# Substitutions in a minibinder against a bacterial MarR-type protein

The surface covered by this binder is largely helical, with tyrosines and aliphatic side chains lying among polar and charged groups. It belongs to a bacterial HTH marR-type domain-containing protein, and the binder is a helical miniprotein of 90 residues.

Target sequence: MADKLGSGRHNTIGAWTKRCYLAARAAMEDALRPYGLGATQWYVLYQLVNAGPTRQRDLQRILQVERATLSAVVITLVKKKLVEQIPDGRDQRKKLLRITETGEALWTELPDLARIHSVAFDGLDADDIDVAIRVLRTATERLEQHLGKELS

Starting binder sequence: SREERVEAAKRFLREAYRIFFRYFRRRDRGEADEADLARIAEELRRRARERFGDSPEAEAIVRFVDEVARYGIKALMDAYPGQIYALERR

Nothing was measured at the bench: the structures and all effects on binding are computed. Each variant was compared with the parent sequence, meaning the best design up to that point.

## M to L at position 77

Replacing M with L at position 77, in binder helix 4, was predicted to be neutral. The methionine had rested against target Y43, Y46, Q47, I62 and L63, and leucine reached all of these but Q47. A hydrophobic side chain of similar size apparently served this mostly nonpolar patch equally well. The parent sequence kept M77.

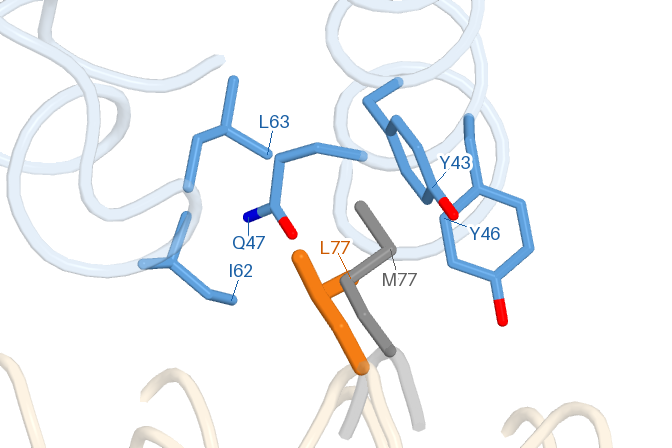
M to L at position 77 beside target Y43, Y46, Q47, I62 and L63, with the old side chain gray, the new one orange and target residues blue. In every panel, a dashed line is a polar contact in that particular model; only those that persist from model to model count as bonds in the text.

## Y to H at position 80

With Y to H at position 80, also in helix 4, computed binding went up sharply. Tyrosine had simply leaned on target Y46, whereas histidine both touched it and formed a hydrogen bond with it. Binder Y17 lost contact with target Y46, and binder F21 with target Q47 and I62. The smaller ring and its polar bond probably outweighed those losses, and H80 entered the parent sequence.

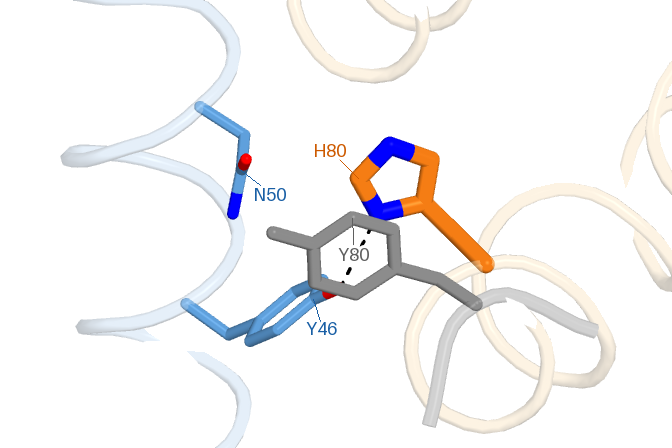
Y to H at position 80, with target Y46 and N50.

## H to F at position 80

The modelled interface deteriorated greatly on changing H to F at position 80. Phenylalanine lay against target Y46 and N50, and binder Y17 regained its contact with Y46, but the hydrogen bond was gone. Since neither tyrosine nor phenylalanine made that bond and both fared much worse, ring contact alone seems insufficient here. H80 stayed.

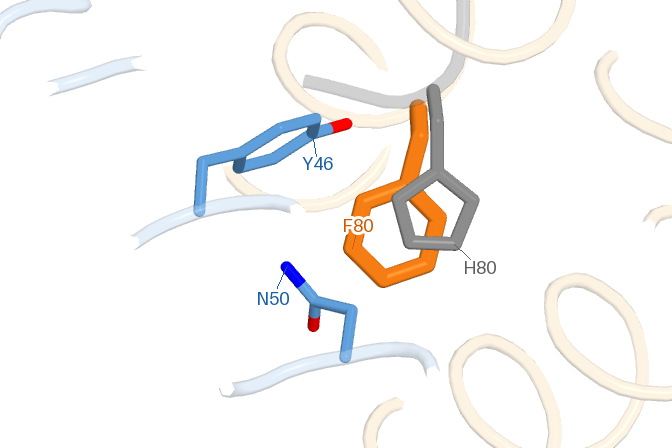
H to F at position 80, with target Y46 and N50.

## R to L at position 89

R to L at position 89, near the end of helix 4, was predicted to be strongly deleterious. The arginine only grazed target D122 in the parent sequence, although they had formed a salt bridge in the starting design. The variant could not be placed reliably on the target, so lost charge attraction is only a possible explanation. R89 was retained.

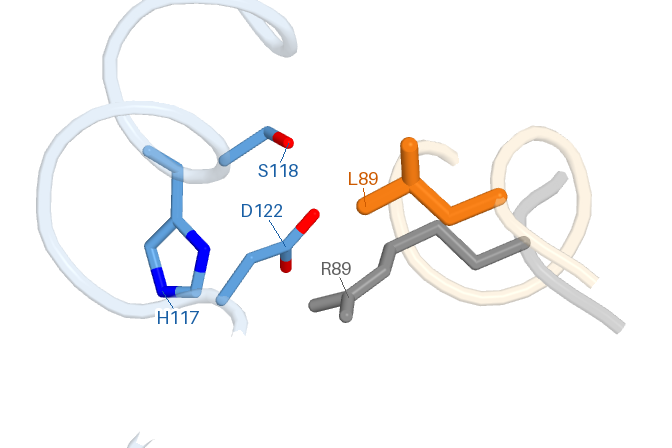
R to L at position 89, with target H117, S118 and D122.

## Y to F at position 71

Computed binding went down with Y to F at position 71, in helix 3. Both rings lay against target R137. Elsewhere, binder F21 gained contact with target I62 as binder L76 lost it, and binder K74 met target Q64. The tyrosine hydroxyl may suit these charged surroundings, but the contacts do not clearly explain the decline. The substitution was dropped.

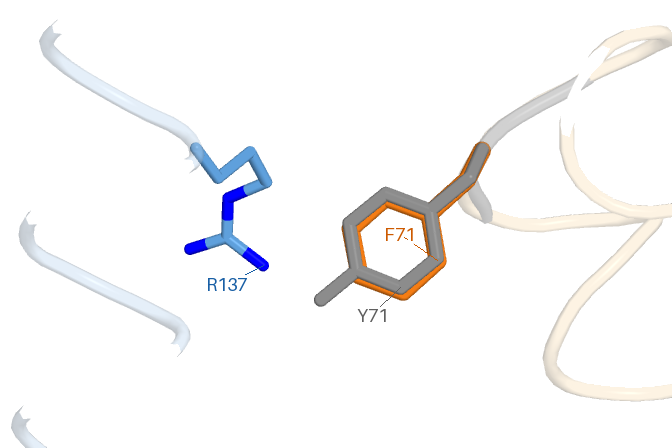
Y to F at position 71 beside target R137, with the old binder superimposed on the new pose.

## E to K at position 67

Exchanging E for K at position 67, in helix 3, lowered computed binding steeply. The glutamate had made only marginal contact with target R137, and the lysine variant had no dependable pose. Reversing the charge may have turned attraction to that arginine into repulsion. The parent sequence kept E67.

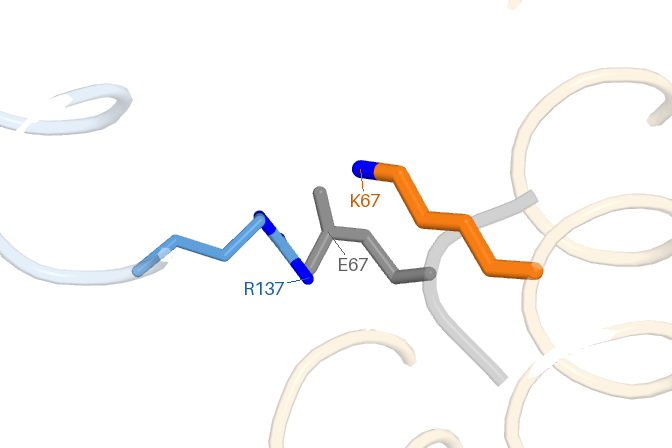
E to K at position 67, with target R137.

## Y to E at position 17

The substitution of Y to E at position 17, in helix 1, was predicted to be highly deleterious. Tyrosine had hydrogen-bonded to target Q47 while lying across Q47, N50 and A51. The variant's placement was too uncertain to read contacts from, but a shorter, charged glutamate would plausibly supply neither the ring's broad surface nor its reach. Y17 remained.

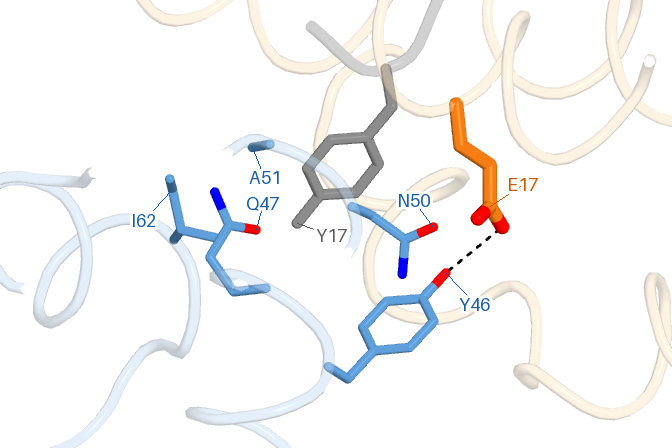
Y to E at position 17, with target Y46, Q47, N50, A51 and I62.

## F to R at position 24

A large fall in computed binding followed F to R at position 24, further along helix 1. Phenylalanine had merely brushed target S152, which hardly accounts for the effect, and no trustworthy pose emerged with arginine. One possibility is that added positive charge is unwelcome near target R61. The variant was set aside.

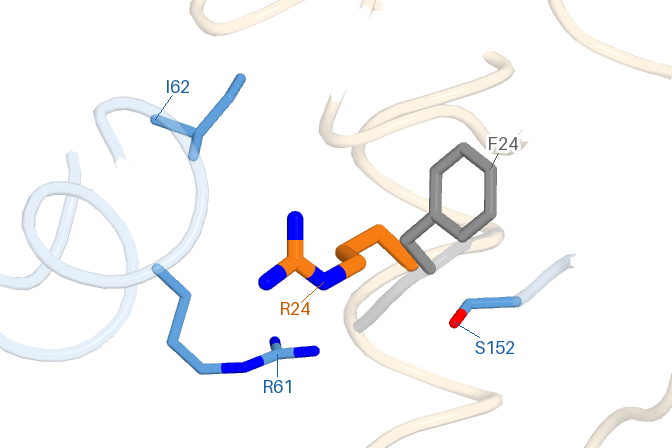
F to R at position 24 near target R61, I62 and S152, with the variant superimposed on the earlier design's pose.

## M to F at position 77

With M to F at position 77, the modelled interface deteriorated markedly. Phenylalanine kept methionine's contacts with target Y43, Y46, Q47 and I62 and added L63, while binder F21 and K74 gained contact with target I62 and Q64, respectively. These additions do not explain the loss. Given that leucine was tolerated, a bulky, rigid ring may fit the patch poorly. M77 stayed.

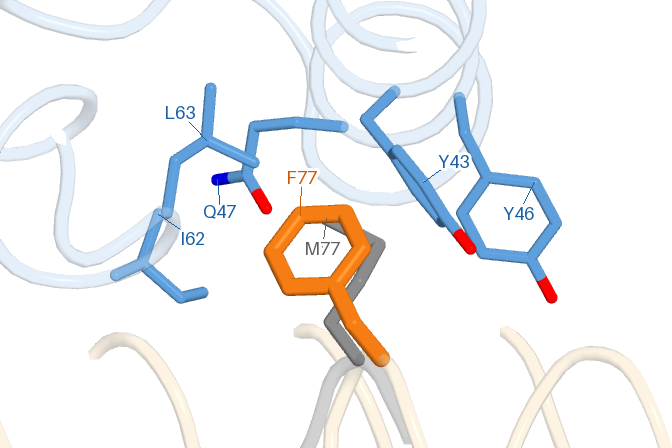
M to F at position 77, with target Y43, Y46, Q47, I62 and L63.

## P to A at position 81

P to A at position 81, in helix 4, was predicted to be beneficial. Proline had touched target Y46, and alanine kept that contact while adding a backbone hydrogen bond to it. Proline lacks an amide hydrogen and restricts the main chain, so its removal probably freed the backbone to engage the tyrosine.

Binder R14 also gained a hydrogen bond to target N50, and binder Y85 reached target H117. Binder F21 replaced binder L76 against target I62. A81 joined H80 in the parent sequence.

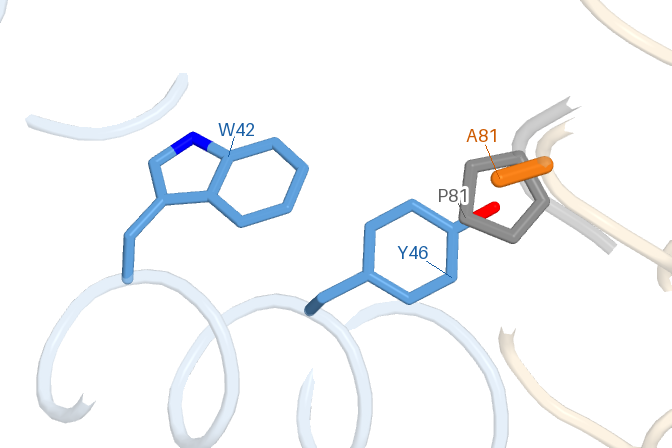
P to A at position 81, with target W42 and Y46.

## M to I at position 77

Computed binding held steady after M to I at position 77. Isoleucine stayed against target Y43, Y46 and I62 but lost Q47 and L63. Binder D78 gained a hydrogen bond to target Y43 and binder D28 settled against target R61, while the newly acquired contacts of binder R14 and Y85 disappeared. Gains and losses may have cancelled, and M77 was kept.

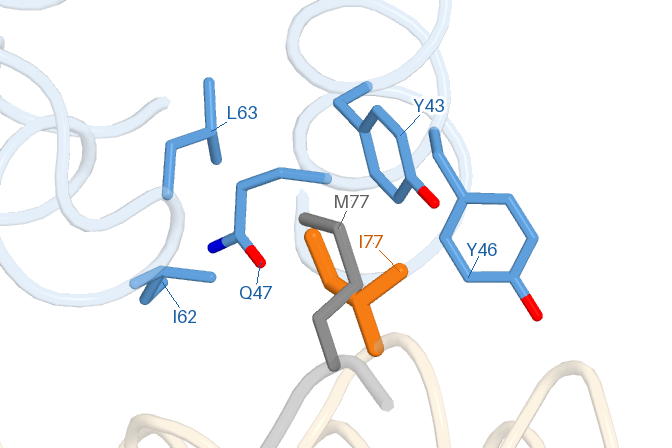
M to I at position 77, with target Y43, Y46, Q47, I62 and L63.

## I to P at position 73

The prediction for I to P at position 73, early in helix 4, was neutral. Isoleucine had rested on target R61 and I62, whereas proline scarcely reached I62. Binder R25 and D28 came against target D58 and R61, respectively, though D28 lost its salt bridge to target R57. Proline is often tolerated in a helix's first turn, which may apply here. The parent sequence was unchanged.

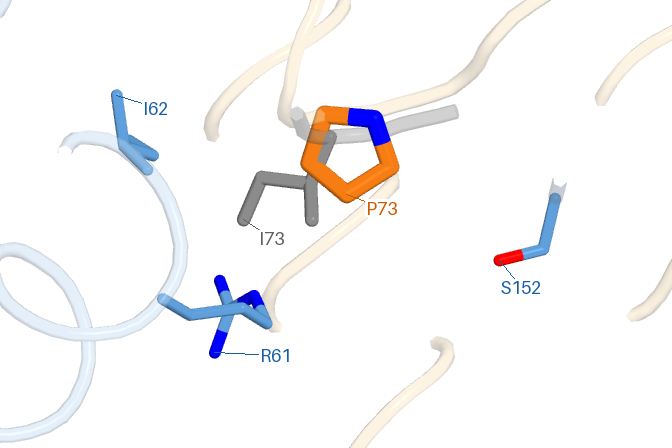
I to P at position 73, with target R61, I62 and S152.

## R to W at position 14

Changing R to W at position 14, in helix 1, sent computed binding far down. Arginine's hydrogen bond to target N50 gave way to ring contacts with target Y46 and N50. Meanwhile, binder Y17 no longer lay against N50, nor binder A81 against Y46. The large indole seems to have both cost a polar bond and disturbed its neighbours. R14 was retained.

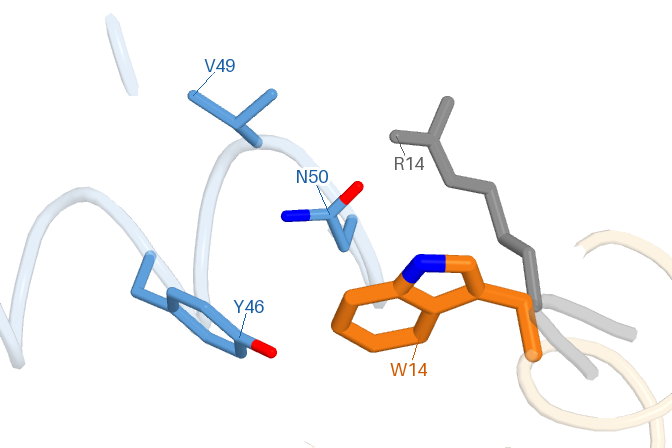
R to W at position 14, with target Y46, V49 and N50.

## I to L at position 73

I to L at position 73 was predicted to be neutral. Leucine touched target R61 and I62 just as isoleucine had. Binder M77 lost contact with I62, perhaps offset by gains in helix 1 that included a salt bridge from binder R25 to target D58. I73 stayed.

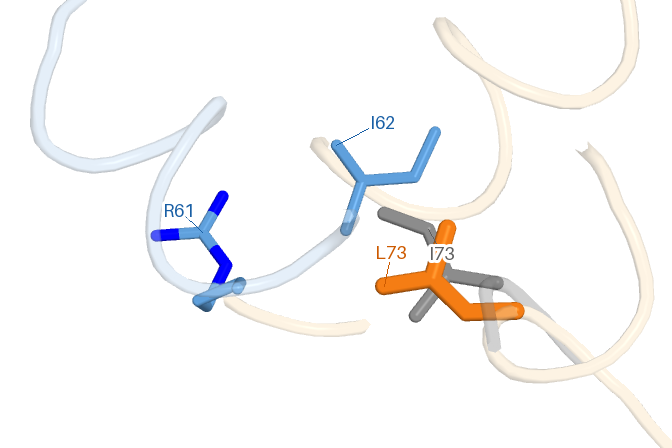
I to L at position 73, with target R61 and I62.

## I to M at position 73

The modelled interface neither improved nor deteriorated appreciably with I to M at position 73. Methionine preserved the contacts with target R61 and I62, although the salt bridge between binder D28 and target R57 was lost. Together with proline and leucine, this suggests that exact shape matters little here. The substitution was not carried forward.

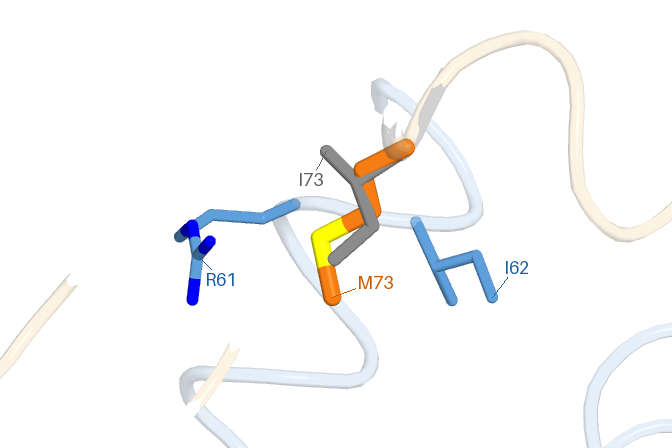
I to M at position 73, with target R61 and I62.

## K to R at position 74

K to R at position 74, in helix 4, left computed binding about level. Arginine kept lysine's salt bridge to target E144 and leaned on that residue instead of target Q64, while binder D28 came against target R61. The conserved positive charge probably made the two interchangeable. The parent sequence kept K74.

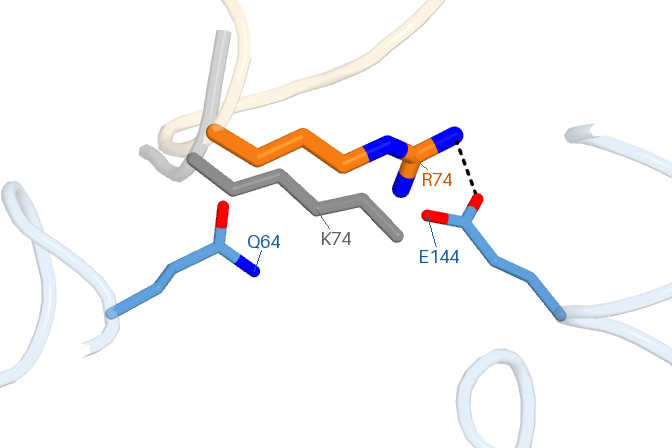
K to R at position 74, with target Q64 and E144.

## The resulting design

The best design carried Y to H at position 80 and P to A at position 81, and its predicted binding was far better than that of the starting binder.

Final binder sequence: SREERVEAAKRFLREAYRIFFRYFRRRDRGEADEADLARIAEELRRRARERFGDSPEAEAIVRFVDEVARYGIKALMDAHAGQIYALERR

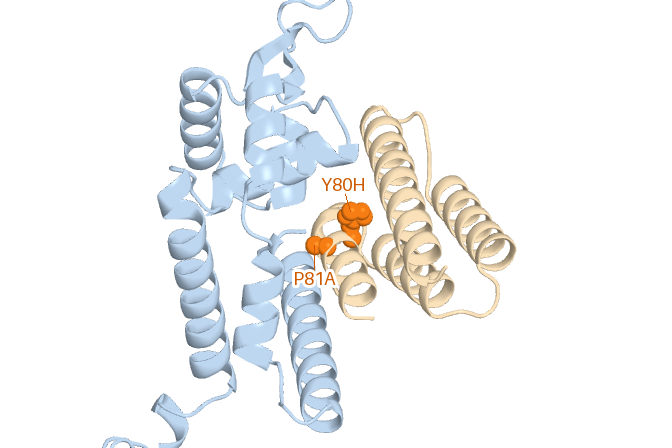
The whole final complex, with the target pale blue, the binder pale orange and the substituted side chains H80 and A81 as orange spheres.

## What this target wants from a binder

The predictions favor hydrogen bonding as well as close contact at target Y46, supplied by histidine at binder position 80 and alanine at 81. The adjoining patch of target Y43, I62 and L63 suits a nonaromatic hydrophobic residue at binder position 77, whether M, L or I.

On helix 1, they favor binder Y17 across target Q47 to A51, binder R14 bonded to target N50, and retention of binder F24. Binder R18, F21, D28 and Y85 also form part of the modelled interface but were never varied.

Complementary charges appear to be preferred around this core: binder E67 near target R137, binder R89 at target D122, and K or R at binder position 74 facing target E144. Tyrosine is favored at binder position 71, where it hydrogen-bonded to target E141 in the final model. Binder position 73 accepted I, L, M and P alike.

The predictions argue against phenylalanine at binder positions 71, 77 or 80, a return to Y80 or P81, tryptophan at 14, and the charge changes brought by E17, R24, K67 and L89.